# Mutations in a minibinder against a Planctomycetota RNA-binding protein

The target was an RNA-binding protein from a Planctomycetota bacterium.

Target sequence: MAGSNEISRRDGLTLAQAVKAAGLAETGGQGKFIIREGQIRVNGVPETKPGAQLKVGDRIAMDGEPEWIVTE

Starting minibinder: SIIVELLYRFLPFFKEELRRNPERKRKIFAVLRRVGRIDSRAEIVRVLKEARKNYGEDDPESTFLSFLILAVKRGEGKEFIRRVFRELL

A model of the two together, with the target as the first chain:
């Protein structure tokens, strides 16, 4: 398996789901708090809506953490 | 560390939640007292994860414990736990 930071979109992926899948949060509640605090960037732009839908190719980042990319 | 910074932003809210419910405060304090004596970061994480099973994903305790887990996974240990505990006292 590649050592890349990738998250599969599959049937749909919200930012909250991606943050949890990336290990940036342990639980949904924690993830929503982190997102609402403006700490998550999507394609370089802060996104504060936990329910934001992600597209293949979107890049998710938090300062001090590795970047993640949304894939199929 | 941004995880530690976010935990400290969460603490005032959590402290107020515990103030309103002494039984919840007592239970969290028992967990903090226990992990504050553990040298191994892996064991601290294990104990925190076990404690978290007693709470729903939307409970403030779950968020608090999850911030501790992430902080410890990223290099913090029992001295950090003791510092956070002092803040909640």
């Amino acid at each position: 398996m590649a050592g890349s930071n990738e998250i599969s979109r599959r049937d749909g992926l919200t930012l909250a789901q991606a943050v949890k899948a990336a290990g940036l949060a342990e639980t949904g509640g924690q993830g929503k708090f982190i997102i609402r605090e403006g700490q998550i960037r999507v394609n370089g732009v802060p996104e504060t809506k936990p329910g934001a839908q992600l597209k293949v190719g979107d890049r998710i980042a938090m300062d001090g953490e590795p970047e993640w990319i949304v894939t199929e | 560390s941004i995880i530690v910074e976010l935990l400290y932003r969460f603490l005032p809210f959590f402290k107020e939640e515990l103030r309103r419910n002494p039984e919840r405060k007592r239970k969290i304090f028992a967990v903090l007292r226990r992990v504050g004596r553990i040298d191994s970061r892996a064991e601290i994480v294990r104990v925190l994860k076990e404690a978290r099973k007693n709470y729903g994903e939307d409970d403030p305790e779950s968020t608090f414990l999850s911030f501790l887990i992430l902080a410890v996974k990223r290099g913090e240990g029992k001295e950090f736990i003791r510092r956070v505990f002092r803040e909640l006292l």

All structures and outcomes described here were predicted by computation and assessed at the binding interface, not measured.

## L6Y and L70R

The starting design was the first parent, the best design so far against which a mutant was compared. Its L6 lay against target I34, E37 and Q39, and its L70 against target E26. Replacing them with tyrosine and arginine was predicted to impair binding severely. The mutant could not be placed reliably on the target; either larger side chain may have crowded the interface.

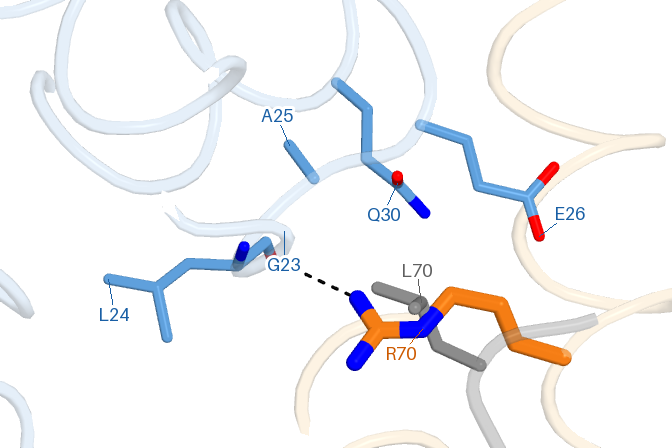
L70R near target E26 and Q30, with the old side chain gray, the new one orange and target residues blue. Dashes in these pictures mark polar contacts in a single prediction; a bond that most other predictions lack is treated as absent in the text.

## I2F and F10L

In the binder's first helix, I2 touched target M62 and F10 rested on target F33. With I2F and F10L, predicted binding was weaker. No dependable complex emerged, although the loss of an aromatic partner for target F33 was a plausible cause.

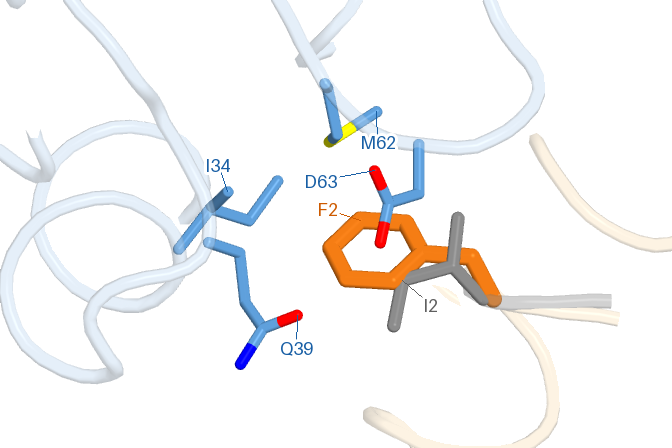
I2F with target I34, Q39, M62 and D63.

## F67L and K73R

Both mutations fell in the binder's fourth helix, where F67 contacted target Q30, F33 and I34, and K73 formed a salt bridge with target E26. The mutant was far less likely to bind, by the model, and its position was uncertain. Since arginine preserved the charge, suspicion fell on leucine, which offers less surface than a phenyl ring.

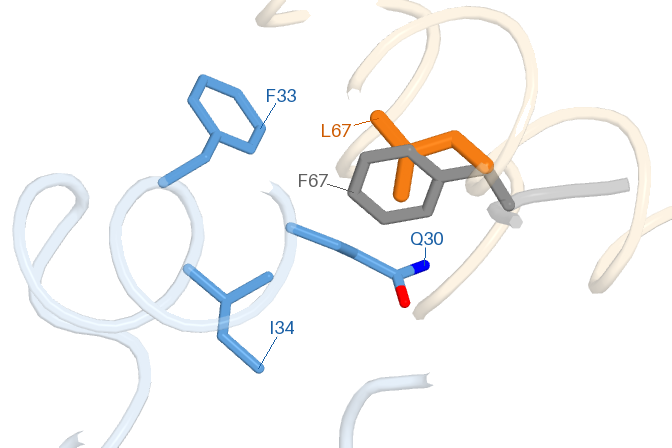
F67L with target Q30, F33 and I34.

## R9K and K73Y

Binder R9 and K73 formed salt bridges with target E37 and E26, respectively. Exchanging them for lysine and tyrosine was predicted to be harmless, but brought no gain, so the parent stayed. K9 kept the bridge to target E37, whereas Y73 only grazed target E26. The charge at binder position 73 therefore seemed dispensable.

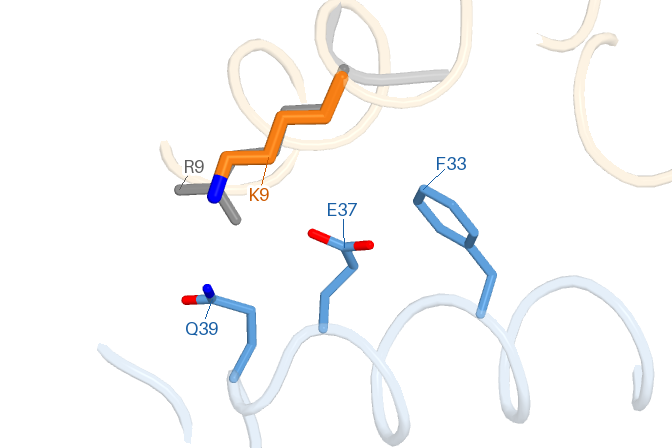
R9K with target F33, E37 and Q39.

## R9F and R52Y

Two binder arginines became aromatic: R9, paired with target E37, and R52, which paired with target E26 and leaned on T27 from the third helix. This was predicted to destabilize the complex. The binding arrangement was unresolved, but neither ring could have supplied a positive charge to these glutamates.

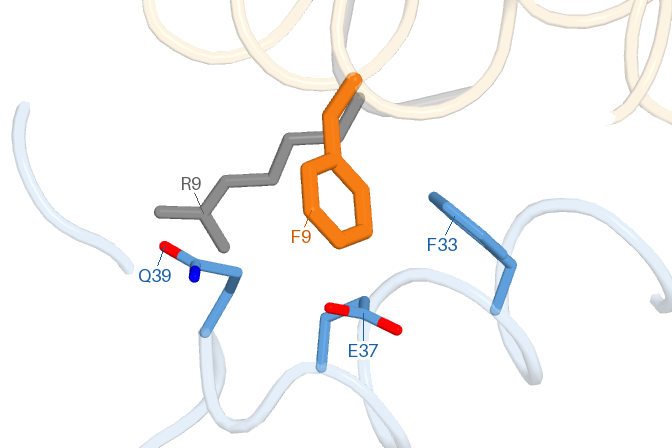
R9F with target F33, E37 and Q39.

## L6M and F67M

Methionine replaced binder L6 and F67, which shared target I34 and between them covered F33, Q30, E37 and Q39. Predicted binding was much weaker, with no trustworthy placement. Both positions remained hydrophobic, suggesting that this patch also required a particular shape.

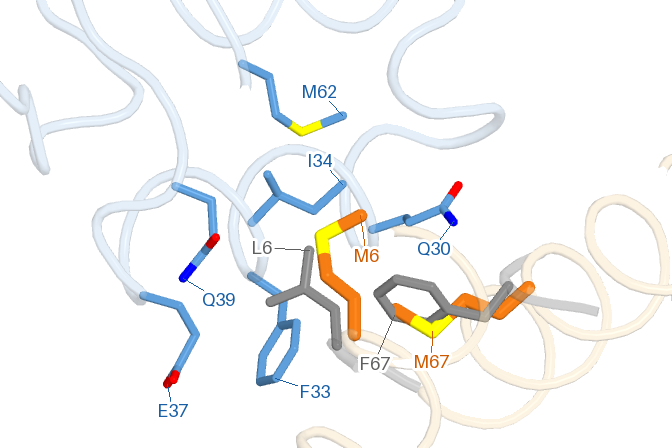
L6M and F67M with target Q30, F33, I34, E37, Q39 and M62.

## D58Y and S66D

Binder D58, in a loop, only brushed target G29, while S66 sat against target E26 and Q30 and hydrogen-bonded to Q30 through its backbone. Together, D58Y and S66D were predicted to be harmful. The model gave no firm geometry, though an aspartate beside target E26 might have been repelled.

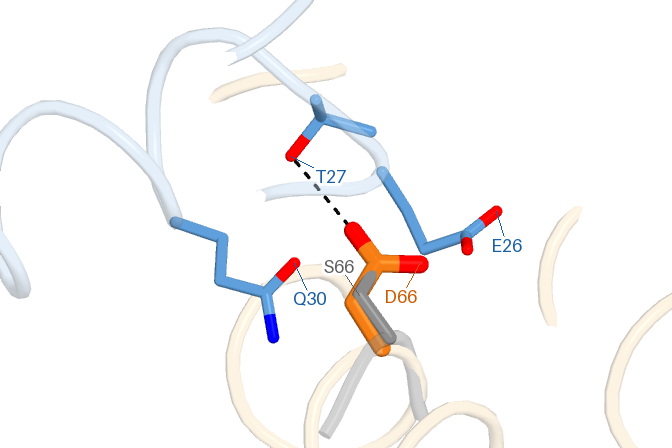
S66D with target E26, T27 and Q30.

## R52N and F67T

Small polar residues replaced binder R52, the partner of target E26 and T27, and F67, which covered target Q30, F33 and I34. The model made binding much less likely and settled on no clear complex. Threonine probably left the hydrophobic patch poorly covered, although R52N may have contributed.

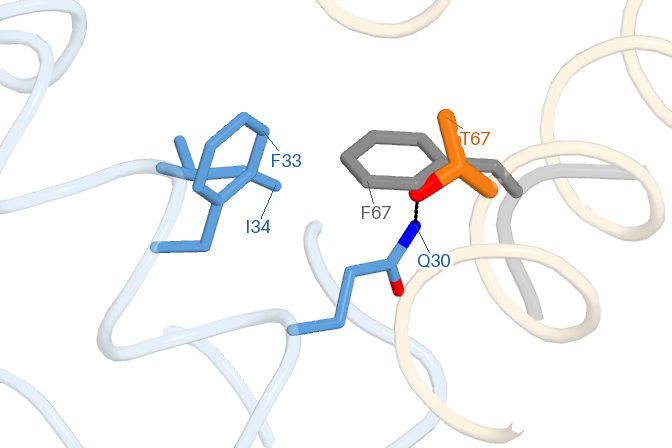
F67T with target Q30, F33 and I34.

## F67W and I69S

Here the binder's ring against target Q30, F33 and I34 was enlarged, and I69, which touched target E26, became serine. The pair was predicted to impair binding. No reliable structure showed why, but extra aromatic surface at binder position 67 was apparently no guarantee of a good fit.

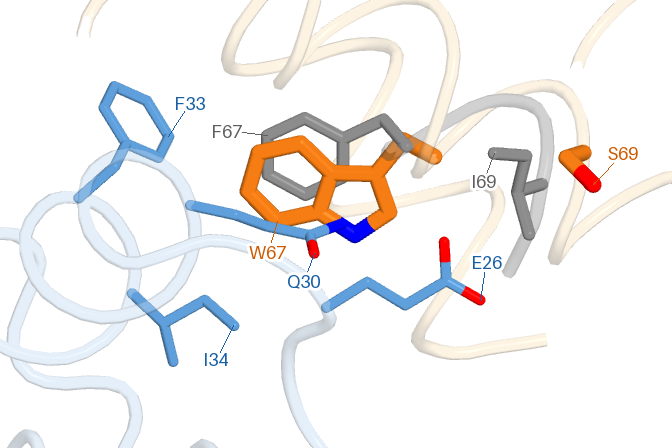
F67W and I69S with target E26, Q30, F33 and I34.

## K49E and E57I

Binder K49 lay at the fringe of target E26, and the loop residue E57 formed a salt bridge with target K20 and a hydrogen bond to the G28 backbone. K49E with E57I gave weaker predicted binding and an uncertain placement. Isoleucine could make neither polar interaction, and the new glutamate may have been repelled by target E26.

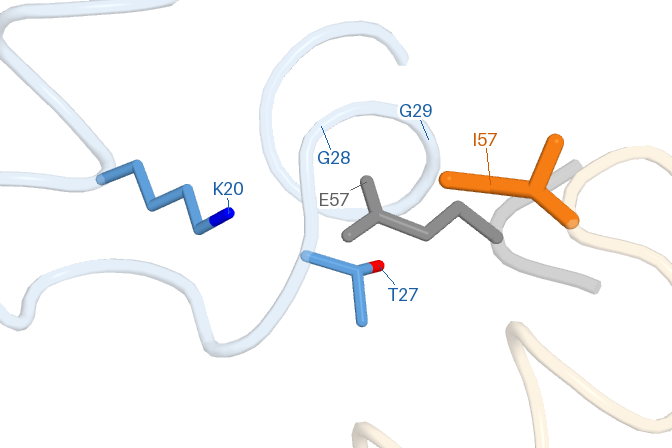
E57I with target K20, T27, G28 and G29.

## E57D and I69A

Two binder side chains were shortened: E57, which engaged target K20 and G28, and I69, which lay against target E26. The mutant was predicted to improve binding and became the parent.

D57 retained both interactions, and added contact with target T27 and a hydrogen bond between its own backbone and that of target G29. Binder T63 gained a hydrogen bond to the backbone of target Q30, while A69 made no lasting contact and S66 lost its packing against target E26. The shorter acid probably drew the loop closer to the target, although its effect was not separated from that of I69A.

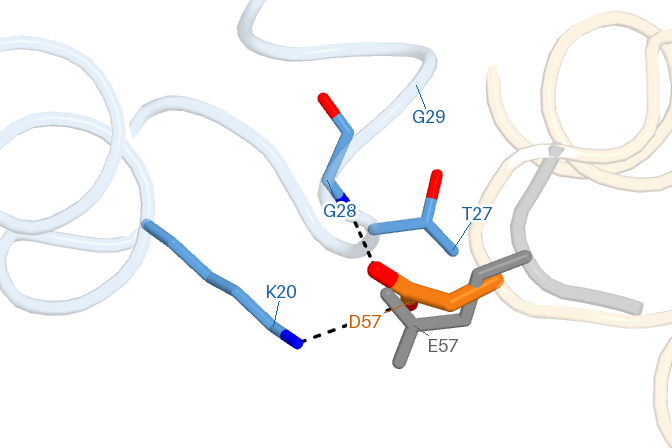
E57D with target K20, T27, G28 and G29.

## R52I and A69V

In the new parent, R52 still paired with target E26 and touched T27, while A69 had no stable partner. Isoleucine and valine at these positions were predicted to stabilize the complex, and both were carried forward.

I52 gave up the salt bridge and scarcely reached target T27, but V69 met target E26 and binder S66 regained its contact there. Close packing around this glutamate may have mattered more than the arginine's charge.

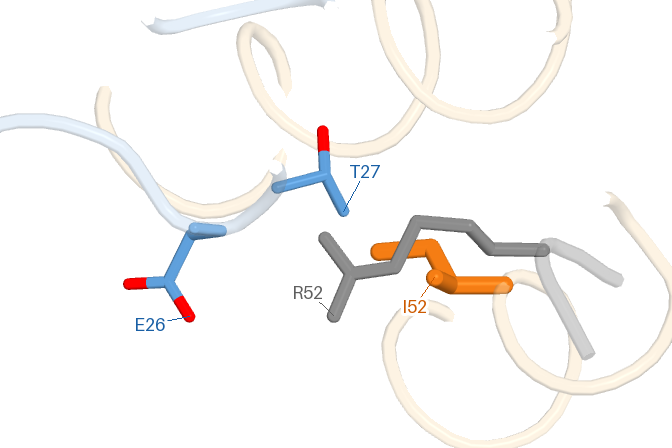
R52I with target E26 and T27.

## K73R and R74Q

Binder K73 and R74 formed salt bridges with target E26 and E65, respectively. K73R with R74Q left predicted binding essentially unchanged, and the parent was retained. R73 preserved its bridge, while Q74 made only glancing contact with target E65, suggesting that the latter pairing contributed little. Tolerance of K73R also pointed to F67L as the likelier cause of their earlier joint loss.

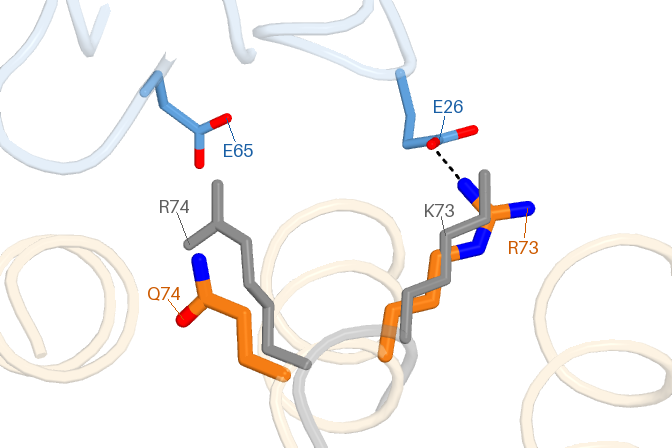
K73R and R74Q with target E26 and E65.

## D57S and F67Y

Serine replaced binder D57, which held target K20 and T27 through G29, and tyrosine replaced F67, against target Q30, F33 and I34. This was predicted to be very harmful, and no credible complex was obtained. The loop had lost its charge and the ring had acquired a hydroxyl that might be costly to bury; either could have been responsible.

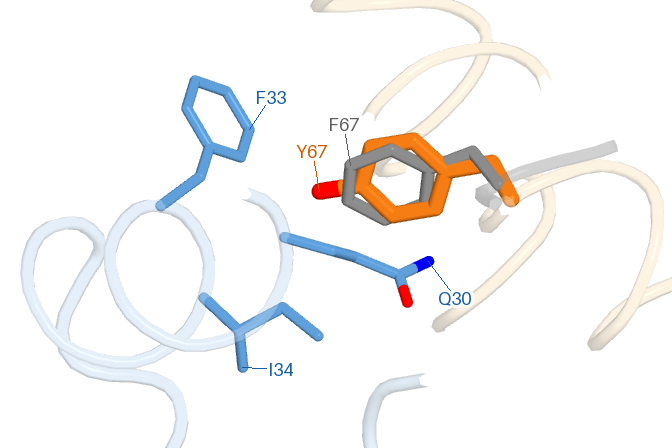
F67Y with target Q30, F33 and I34.

## L6S and S66T

In this parent, L6 contacted target F33, I34, E37 and Q39, while S66 touched target E26 and hydrogen-bonded to T27 and Q30. The L6S and S66T mutant was less likely to bind, by the model.

S6 hydrogen-bonded to target E37 and Q39 but left F33 and I34. T66 kept the bond to target T27 but lost the backbone bond to Q30. Target E26 also lost contact with binder V69 and its salt bridges to binder K49 and K73. The new polar bonds apparently could not offset the lost hydrophobic contact and the disturbance around that glutamate.

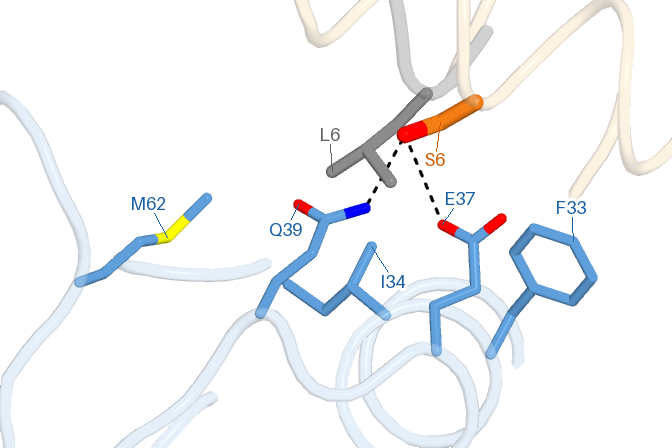
L6S with target F33, I34, E37, Q39 and M62.

## S62A and L70S

Binder S62 lay just within reach of target T27, and L70 rested against target E26. With alanine and serine in their places, predicted binding was stronger, and this mutant became the parent.

A62 remained marginal to the interface, whereas S70 formed a hydrogen bond with target Q30. A small hydroxyl-bearing residue probably suited this polar site better than leucine or the bulky arginine tried earlier, though S62A may have shared in the gain.

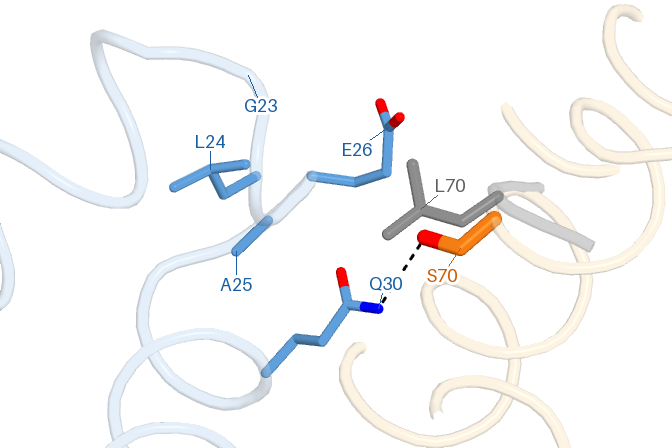
L70S with target E26 and Q30 and the nearby G23, L24 and A25.

## D58E and F67I

By now, binder D58 formed a salt bridge with target K32 and a hydrogen bond to the G29 backbone; F67 still covered target Q30, F33 and I34. Changing them to glutamate and isoleucine was predicted to destabilize the complex.

E58 kept the bridge but lost the hydrogen bond. Neither I67 nor binder L6 reached target I34. Binder S66 gained packing against target T27 and exchanged its backbone bond to Q30 for a side-chain one. Uncovering target I34 and loosening the loop were both plausible costs.

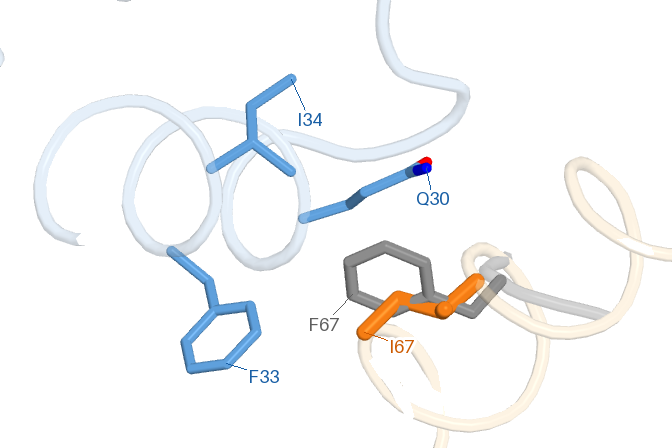
F67I with target Q30, F33 and I34.

## D57G and F67M

Glycine removed the side chain of binder D57, which engaged target K20, T27 and G28, and methionine replaced F67 against target Q30, F33 and I34. Predicted binding was far weaker.

G57 kept only the backbone bond to target G29, and M67 fell short of target I34. Binder S66 gained packing against target T27 but lost its backbone bond to Q30. Weakening the loop anchor and the hydrophobic patch together probably explained the size of the loss.

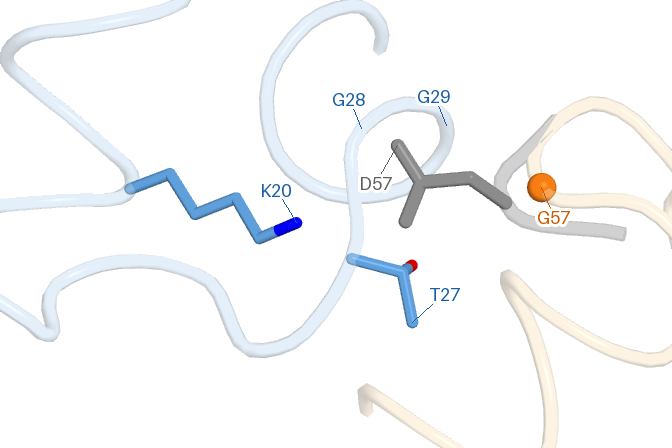
D57G with target K20, T27, G28 and G29.

## The final design and the target's preferences

The best design carried R52I, E57D, S62A, I69V and L70S. Its interface was modelled with confidence, and its predicted binding was much stronger than that of the starting design.

Final sequence: SIIVELLYRFLPFFKEELRRNPERKRKIFAVLRRVGRIDSRAEIVRVLKEAIKNYGDDDPEATFLSFLVSAVKRGEGKEFIRRVFRELL

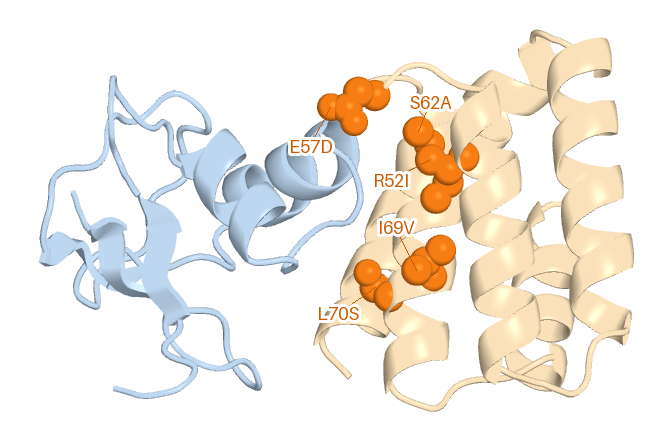
The final complex, with the target pale blue, the binder pale orange and side chains that differ from the start shown as orange spheres.

The predictions favored a closely fitted hydrophobic cover for target F33 and I34, supplied by binder L6, F10 and F67. Every mutant that altered one of these fared worse, although each carried a second mutation. They also favored short acids in the binder loop: D57 for target K20 and the G28–G29 backbone, and D58 for target K32 and G29.

Around target E26, T27 and Q30, the preferred binder residues were compact: serines at 66 and 70 for hydrogen bonding, and valine at 69 for packing. Either arginine or lysine at binder position 9 served target E37, whereas the binder's charges at 52, 73 and 74 appeared dispensable. The predictions argued against replacing binder F67 or L6, removing the acid at 57, or placing new negative charge beside target E26.